Shaping a nanobody against a cupin barrel

The target is a Cupin 2 conserved barrel domain protein from Pseudomonadota.

Target sequence: MALPHVAPGEITRLEPLGERLTDTVSTALFKAAQLEVVRLVLPRGHTMREHRVQCEITLQCMEGALDLTVDGRTQRMQAGDLVYLAAGQPHALAAVQDTSLLLTICLLPAA

Starting nanobody, numbered sequentially along the chain rather than by an antibody scheme: QVQLQESGGGLVQPGGSLRLSCAASGTDKILLIMGWYRQAPGKERELVASISDVGYAEYAESVEGRFTISRDNVKNTLYLQMNSLKPEDTAMYYCRDNDTGSWGQGTQVTVSS

A model of the two together, with the target as the first chain:
């Protein structure tokens, strides 16, 4: 359920959750000065409404499948897929299966 | 230690609205992921909505379009706006901090005609 934050140099193994996915909550692995890394857990049918972050991000689908909508265009992501989103780029997520994602956020000030 | 205190529950008619609040204290750090959970009598506690420090908000399918989670990072306060309430929304509602795994004591929401 709750995870301690990952220390610098500490190895964290991020395997697909499998059957445990519906018993697992989204957690931040860490937030440092320049990076925040989150494991997002979206059971089937769960959604994240359109939103934007003033930071560059990546989303990597670790297991399952989701519909990603960016600027009104919807595409399916599945395990192994990665997307980069620019600062301020609007996006929404909809889980079509039990899904986990790795979200990486670059916390640098805008240039 | 993080302490969570919910408020805003009550008795409301179907179709009504309530706004829940959860005040976090005992830390100067921003809480990274917070959520609202509910437990109806005889059922397992379930996620209603969660939100990250940068605004990623997740919703369970059963509440999509009716509930809105939000947070104030300066006050370390979490909110749940509940609209179009139904009898099946009747439950004890709990605030949770995913960073520590801490739970509030809950606030009762009862929707009945």
């Amino acid at each position: 359920m709750a995870l301690p934050h990952v220390a610098p140099g500490e190895i964290t193994r991020l395997e697909p959750l499998g059957e445990r996915l519906t018993d697992t909550v989204s957690t931040a692995l860490f937030k440092a000065a320049q990076l925040e890394v989150v494991r997002l857990v979206l059971p089937r049918g769960h959604t994240m409404r359109e939103h934007r972050v003033q930071c560059e991000i990546t989303l990597q689908c670790m297991e399952g499948a989701l519909d990603l909508t960016v600027d009104g265009r919807t595409q399916r992501m599945q395990a192994g897929d990665l997307v980069y989103l620019a600062a301020g780029q609007p996006h929404a997520l909809a889980a079509v299966q039990d899904t986990s994602l790795l979200l990486t956020i670059c916390l640098l000030p805008a240039a | 230690q993080v302490q969570l205190q919910e408020s805003g529950g009550g008795l409301v008619q179907p179709g009504g609205s309530l706004r829940l609040s959860c005040a976090a204290s005992g830390t100067d750090k921003i809480l990274l992921i917070m959520g609202w959970y509910r437990q109806a009598p005889g059922k397992e506690r379930e996620l209603v909505a969660s939100i990250s420090d940068v605004g990623y908000a997740e919703y369970a399918e059963s509440v999509e379009g009716r509930f809105t989670i939000s947070r104030d990072n300066v006050k370390n306060t979490l909110y749940l706006q509940m609209n179009s309430l139904k009898p099946e929304d009747t439950a004890m509602y709990y605030c949770r901090d995913n960073d520590t795994g801490s739970w509030g004591q809950g606030t009762q929401v009862t929707v009945s005609s």

Every structure and binding outcome here is computed, with none measured in an experiment.

Trial 1. For T to S at position 100, predicted binding to the target is steady. This CDR3 threonine only grazes the target's A2, and serine, a methyl group smaller, makes no lasting contact. There seems to be little here to lose. The starting sequence remains the working design.

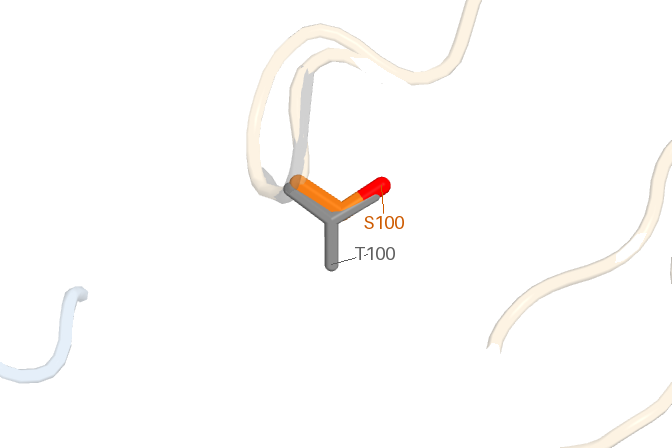
T to S at position 100, with the old side chain in gray and the new in orange; target residues, blue in these close-ups, are too distant to be drawn here. Only one of the repeated predictions is pictured each time, with dashes for its possible hydrogen bonds; the discussion ignores those that don't recur across predictions.

Trial 2. Judged against the working design, the variant with L to H at position 32 and Y to S at position 59 has a far looser predicted hold. In CDR1, histidine rests against the target's A28 and K31, as leucine does. In CDR2, serine gives up tyrosine's backbone pairing with target T47 and its hydrogen bond and packing with R49. The binder's V54 and G55 also lose their backbone bonds to target H51. Position 59 looks the likelier culprit, but neither swap is tested alone, and both are dropped.

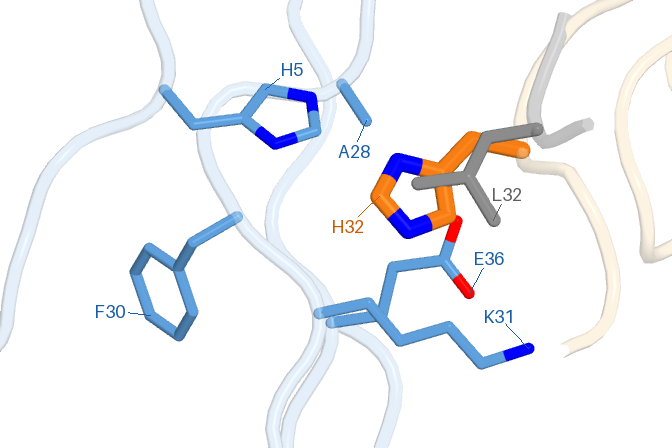
L to H at position 32, near target A28, K31 and E36.

Trial 3. A to S at position 57 with Y to H at position 59 gets a predicted call of no difference. Either residue at 57 only skims the target's T47, M48 and R49. Histidine at 59 trades tyrosine's bonds for faint contact with target H46 and R49, while the binder's V54 and Y56 pick up target I105 and L40, respectively. Those greasy contacts may compensate. Either way, losing Y59's bonds cannot by itself explain trial 2. The working design stays.

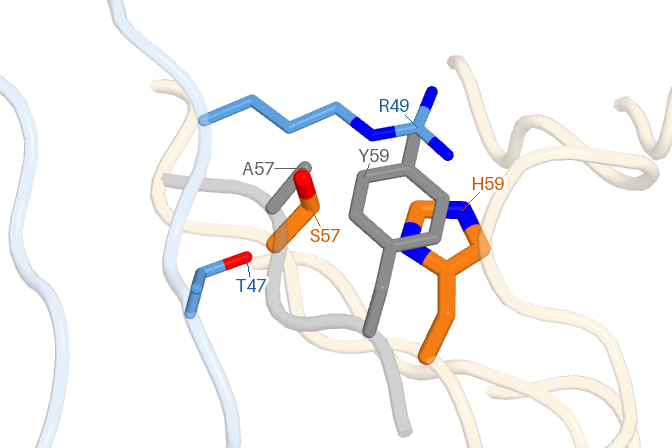
Y to H at position 59 and A to S at position 57, with target T47 and R49.

Trial 4. Pairing I to L at position 33 with D to T at position 99 is a large predicted loss for binding. Leucine in CDR1 lies against the target's S26 and T27, just like isoleucine. Threonine in CDR3 loses aspartate's faint touch on target L3 and H5. Such small contact changes don't explain the drop, and the blame can't be divided. Neither swap is kept.

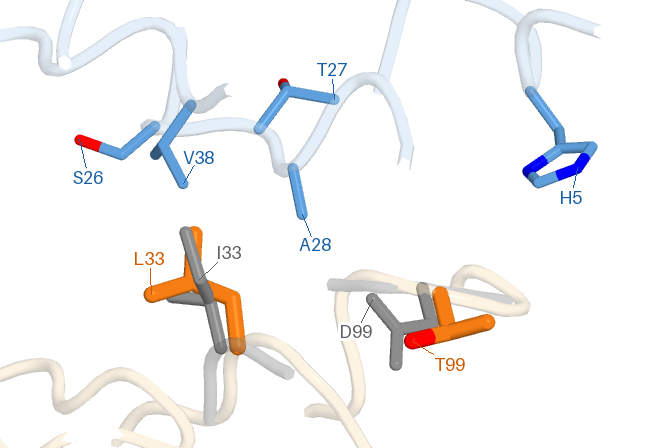
I to L at position 33 and D to T at position 99, near target H5, S26 and T27.

Trial 5. For the variant with R to V at position 96, the computed affinity holds steady. The long CDR3 arginine just brushes the target's M1, A2 and V25, and the short valine makes no persistent contact. Its charge and reach apparently add little in this design. With nothing gained, R96 stays.

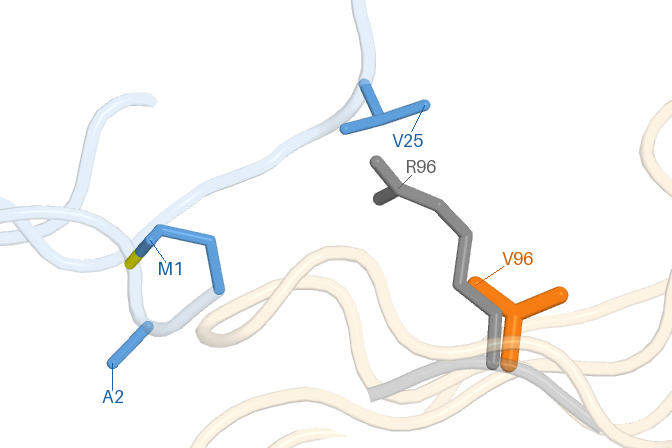
R to V at position 96, with target M1, A2 and V25.

Trial 6. With Y to N at position 56, the binder is predicted to bind far less tightly. This CDR2 tyrosine nestles among the target's M48, H51, V53, H91 and L103 and hydrogen-bonds to H91. With asparagine, the binder has no reliable placement on the target, so its new contacts can't be read. A small polar amide probably cannot fill the space the ring occupies, which suggests that position 56 is an anchor. The swap is discarded.

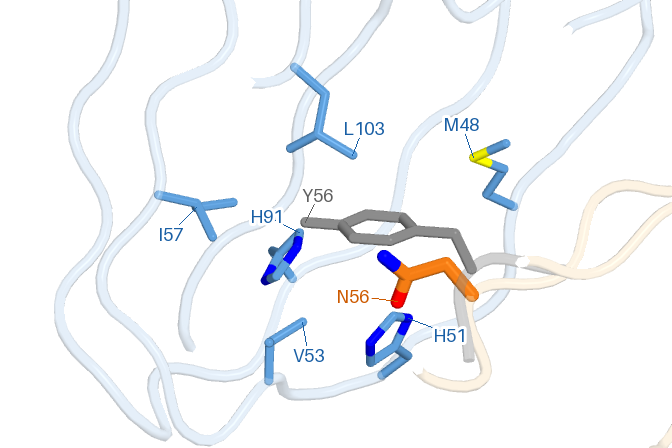
Y to N at position 56, with the variant overlaid on the earlier design's pose among target M48, H51, V53, H91 and L103.

Trial 7. For E to I at position 58, predicted binding is higher. The CDR2 glutamate hydrogen-bonds to the target's H46 but also lies against the greasy L42 and M48, an awkward place for a charge. Isoleucine forgoes the bond and sits against all three. The binder's A57 also gains a backbone pairing with target R49, and its R96 settles against target V25. Covering this patch with hydrocarbon seems worth more than the lost bond. This variant becomes the working design.

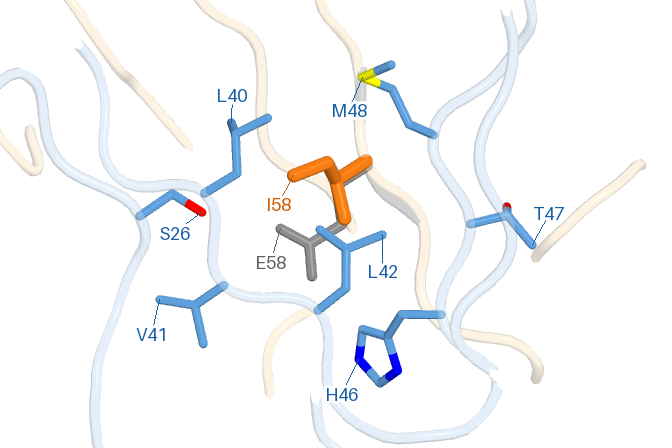
E to I at position 58, beside target L40, L42, H46 and M48.

Trial 8. Against the new working design, the variant with Y to F at position 56 has a predicted hold that is neither firmer nor looser. Without the hydroxyl, the ring loses the target's H91, keeps M48, H51, V53 and L103, and adds I57 and I105. Nearby, the binder's I58 reaches target L40, while its V54 and A57 lose backbone bonds. Read alongside trial 6, this suggests the ring matters and the hydroxyl is optional. The working design is unchanged.

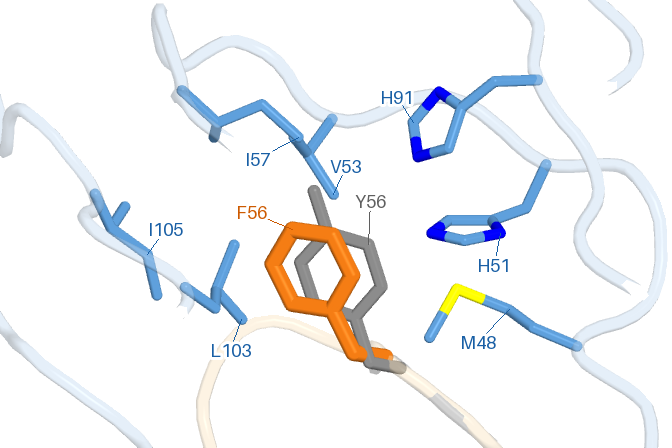
Y to F at position 56, among target M48, H51, I57, H91, L103 and I105.

Trial 9. L to D at position 32 with D to N at position 99 gets a predicted call of worse. Aspartate keeps leucine's contact with the target's A28, forms a salt bridge with K31 and hydrogen-bonds to H5. Asparagine turns a marginal position into one that bonds to the backbone of target L3 and A28 and leans on T27. The richer contacts don't account for the decline, though polar groups must shed water to bind and may not recover that cost. Both swaps are dropped.

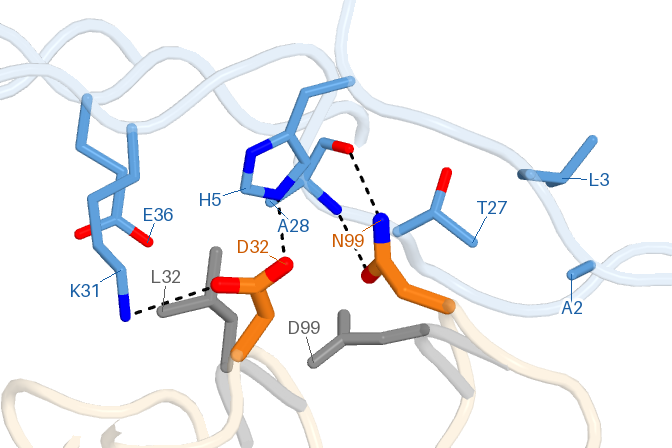
D to N at position 99 and L to D at position 32, with target L3, H5, A28 and K31.

Trial 10. Combining L to F at position 32 with Y to L at position 59 is a predicted loss for binding. Phenylalanine keeps the target's A28 and K31 and extends to H5. Leucine preserves the backbone pairing with target T47 but lets go of R49. The framework residues E64, F67 and T68 lose their salt bridge or hydrogen bonds to that arginine too, although the binder's A57 and I69 make new contacts with it. The disturbed network is a plausible cause, but the swaps aren't separated. Neither carries forward.

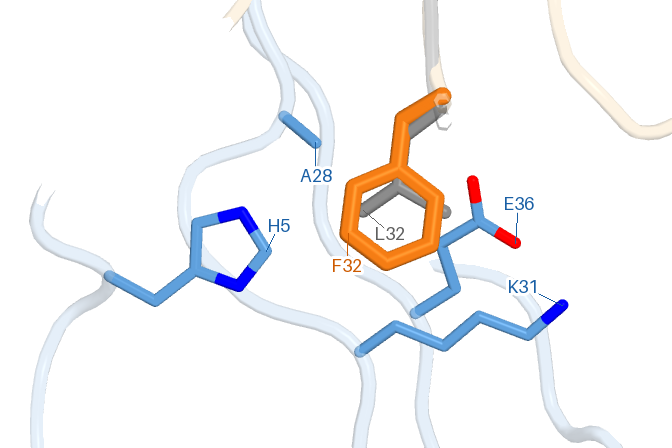
L to F at position 32, near target H5, A28 and K31.

Trial 11. For the variant with I to P at position 33, the modelled affinity declines sharply. Isoleucine covers the target's S26 and T27, while proline reaches only T27. CDR2 suffers too: the binder's A57 and Y59 lose bonds to target R49, and its I58 slips off target M48. Proline restricts the backbone and has no amide hydrogen to donate, so it may distort the end of CDR1 and shift the wider interface. I33 stays.

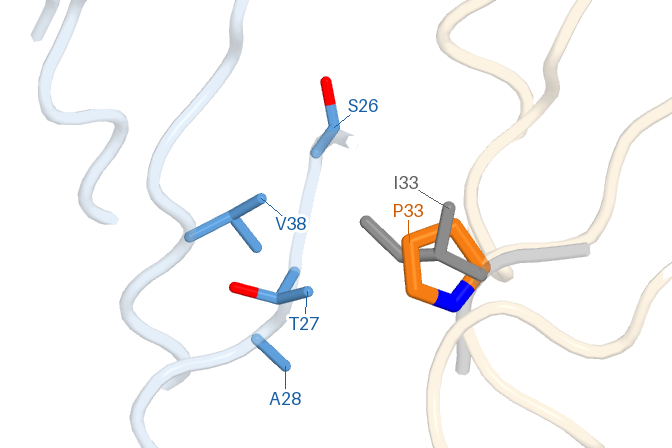
I to P at position 33, beside target S26, T27 and V38.

Trial 12. With V to F at position 54 and I to Y at position 58, the binder is expected to bind far less tightly. Valine's backbone bond to the target's H51 and its contact with V53 give way to a ring lying against E36, V38, L103 and I105. Tyrosine keeps target L42 and M48, adds L40 and bonds to S26, but leaves H46. The binder's A57 also loses its pairing with target R49. Two more rings may crowd CDR2, though either could be responsible. The pair is discarded.

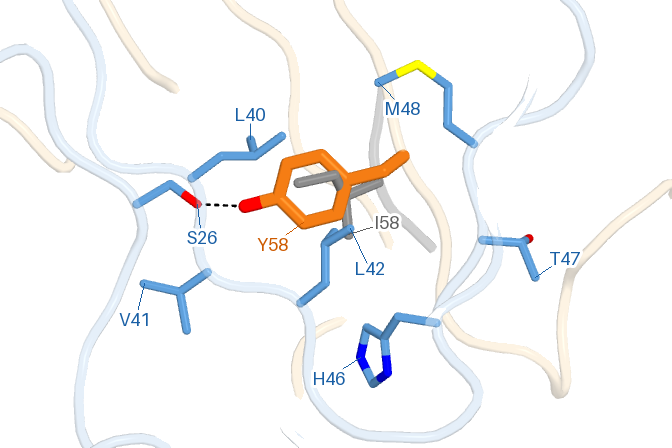
I to Y at position 58, with target S26, L40, L42, H46 and M48.

Trial 13. For I to H at position 58, predicted binding is much lower. Histidine still touches the target's L42 and M48 but loses H46, and the binder's V54 and A57 lose their backbone bonds to target H51 and R49. A flat, polar ring seems to fit this patch poorly compared with a branched aliphatic side chain. That also casts suspicion on the tyrosine in trial 12. I58 is retained.

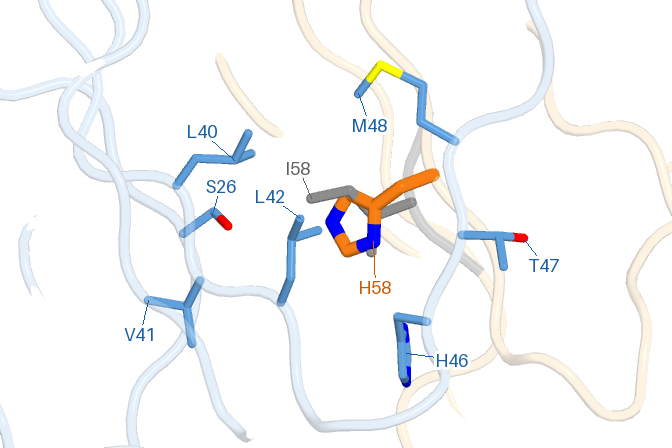
I to H at position 58, near target L42, H46 and M48.

Trial 14. Judged against the working design, the variant with D to E at position 99 has a predicted hold that is no firmer and no looser. Aspartate hovers near the target's A2, L3, H5 and A28. Glutamate, one carbon longer, touches H5 and hydrogen-bonds to it. A bond at the edge of the interface may be worth little more than the bonds to water it replaces. D99 stays.

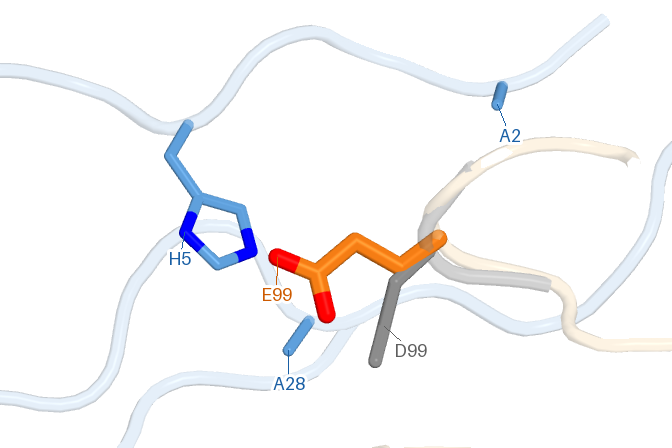
D to E at position 99, with target A2, H5 and A28.

Trial 15. V to Q at position 54 with Y to F at position 56 gets a predicted call of better. Glutamine leaves valine's partners, the target's H51 and V53, and stretches along I105 and L107. Phenylalanine makes the same contacts as in trial 8. The binder's I33 gains target V38, and its I58 trades target M48 for L40, while A57 and Y59 lose bonds to target R49. Since F56 alone makes no predicted difference, the gain probably comes from glutamine's reach or from the combination. Both swaps enter the working design.

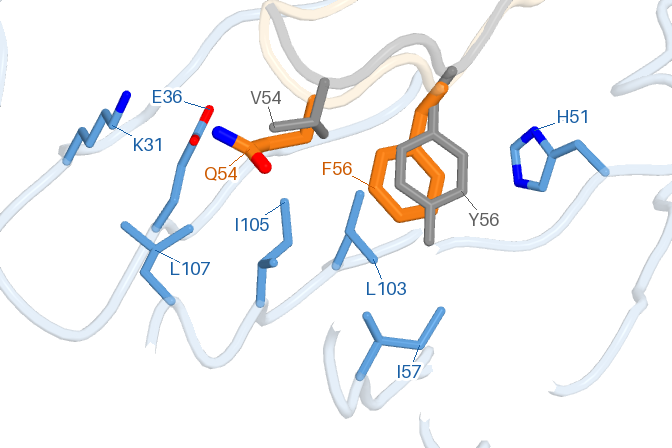
Y to F at position 56 and V to Q at position 54, with target H51, I57, L103, I105 and L107.

Trial 16. T to W at position 100 is predicted to be binding-neutral. Tryptophan rests on the target's A2, which threonine only grazes, but the binder's I33 and Y37 lose contact with target V38 and V25, respectively. Neither shrinking nor enlarging this side chain has moved the prediction, so it looks peripheral. T100 stays.

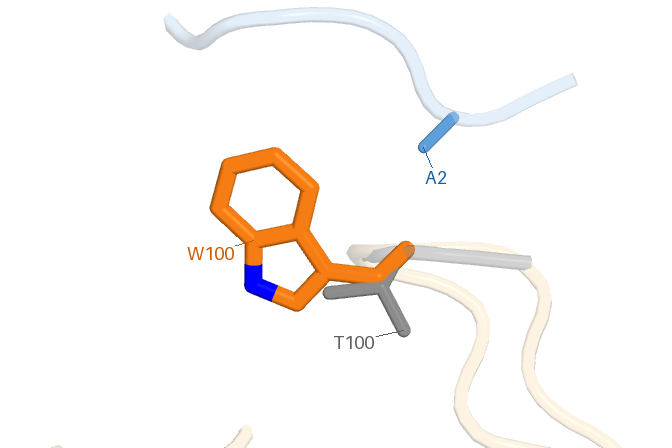
T to W at position 100, beside target A2.

The best design overall comes from trial 15 and carries E to I at position 58, V to Q at position 54 and Y to F at position 56. It has a confidently modelled interface and is predicted to bind far better than the start.

Final sequence: QVQLQESGGGLVQPGGSLRLSCAASGTDKILLIMGWYRQAPGKERELVASISDQGFAIYAESVEGRFTISRDNVKNTLYLQMNSLKPEDTAMYYCRDNDTGSWGQGTQVTVSS

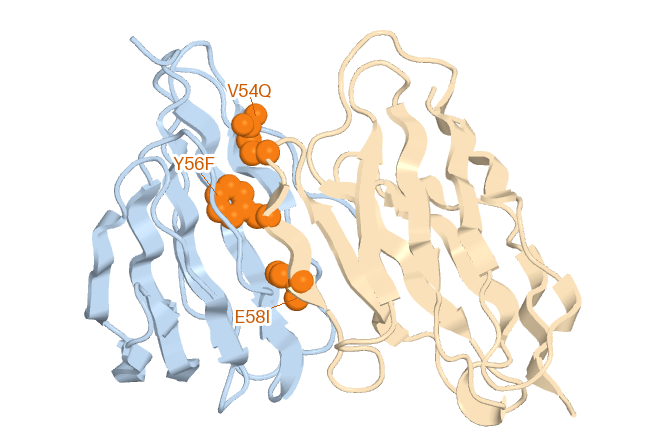
The final complex, with the target in pale blue, the binder in pale orange and the side chains that differ from the start as orange spheres.

So what does this target want? The predictions favor a CDR2 fitted to its hydrophobic surface. Position 56 needs an aromatic ring, F or Y, among target M48, H51, V53 and L103. Position 58 does best with a branched aliphatic residue, isoleucine, over target L40, L42 and H46. At 54, glutamine reaching toward target I105 and L107 is favored, at least alongside F56.

Around that core, the favored design keeps L32 and I33 against the target's S26 to A28 stretch, the salt bridge from D53 to target K31, and Y37 and N98 at target V25. It also keeps Y59, E64, F67 and T68 gathered around target R49. Most of these supporting positions are never varied alone, so their needs are less certain.

The predictions argue against a small polar residue at 56, histidine or a negative charge at 58, proline at 33, and rings at 54 and 58 together. Single swaps at 96, 99 and 100 change little, and extra hydrogen bonds at that edge bring no predicted gain.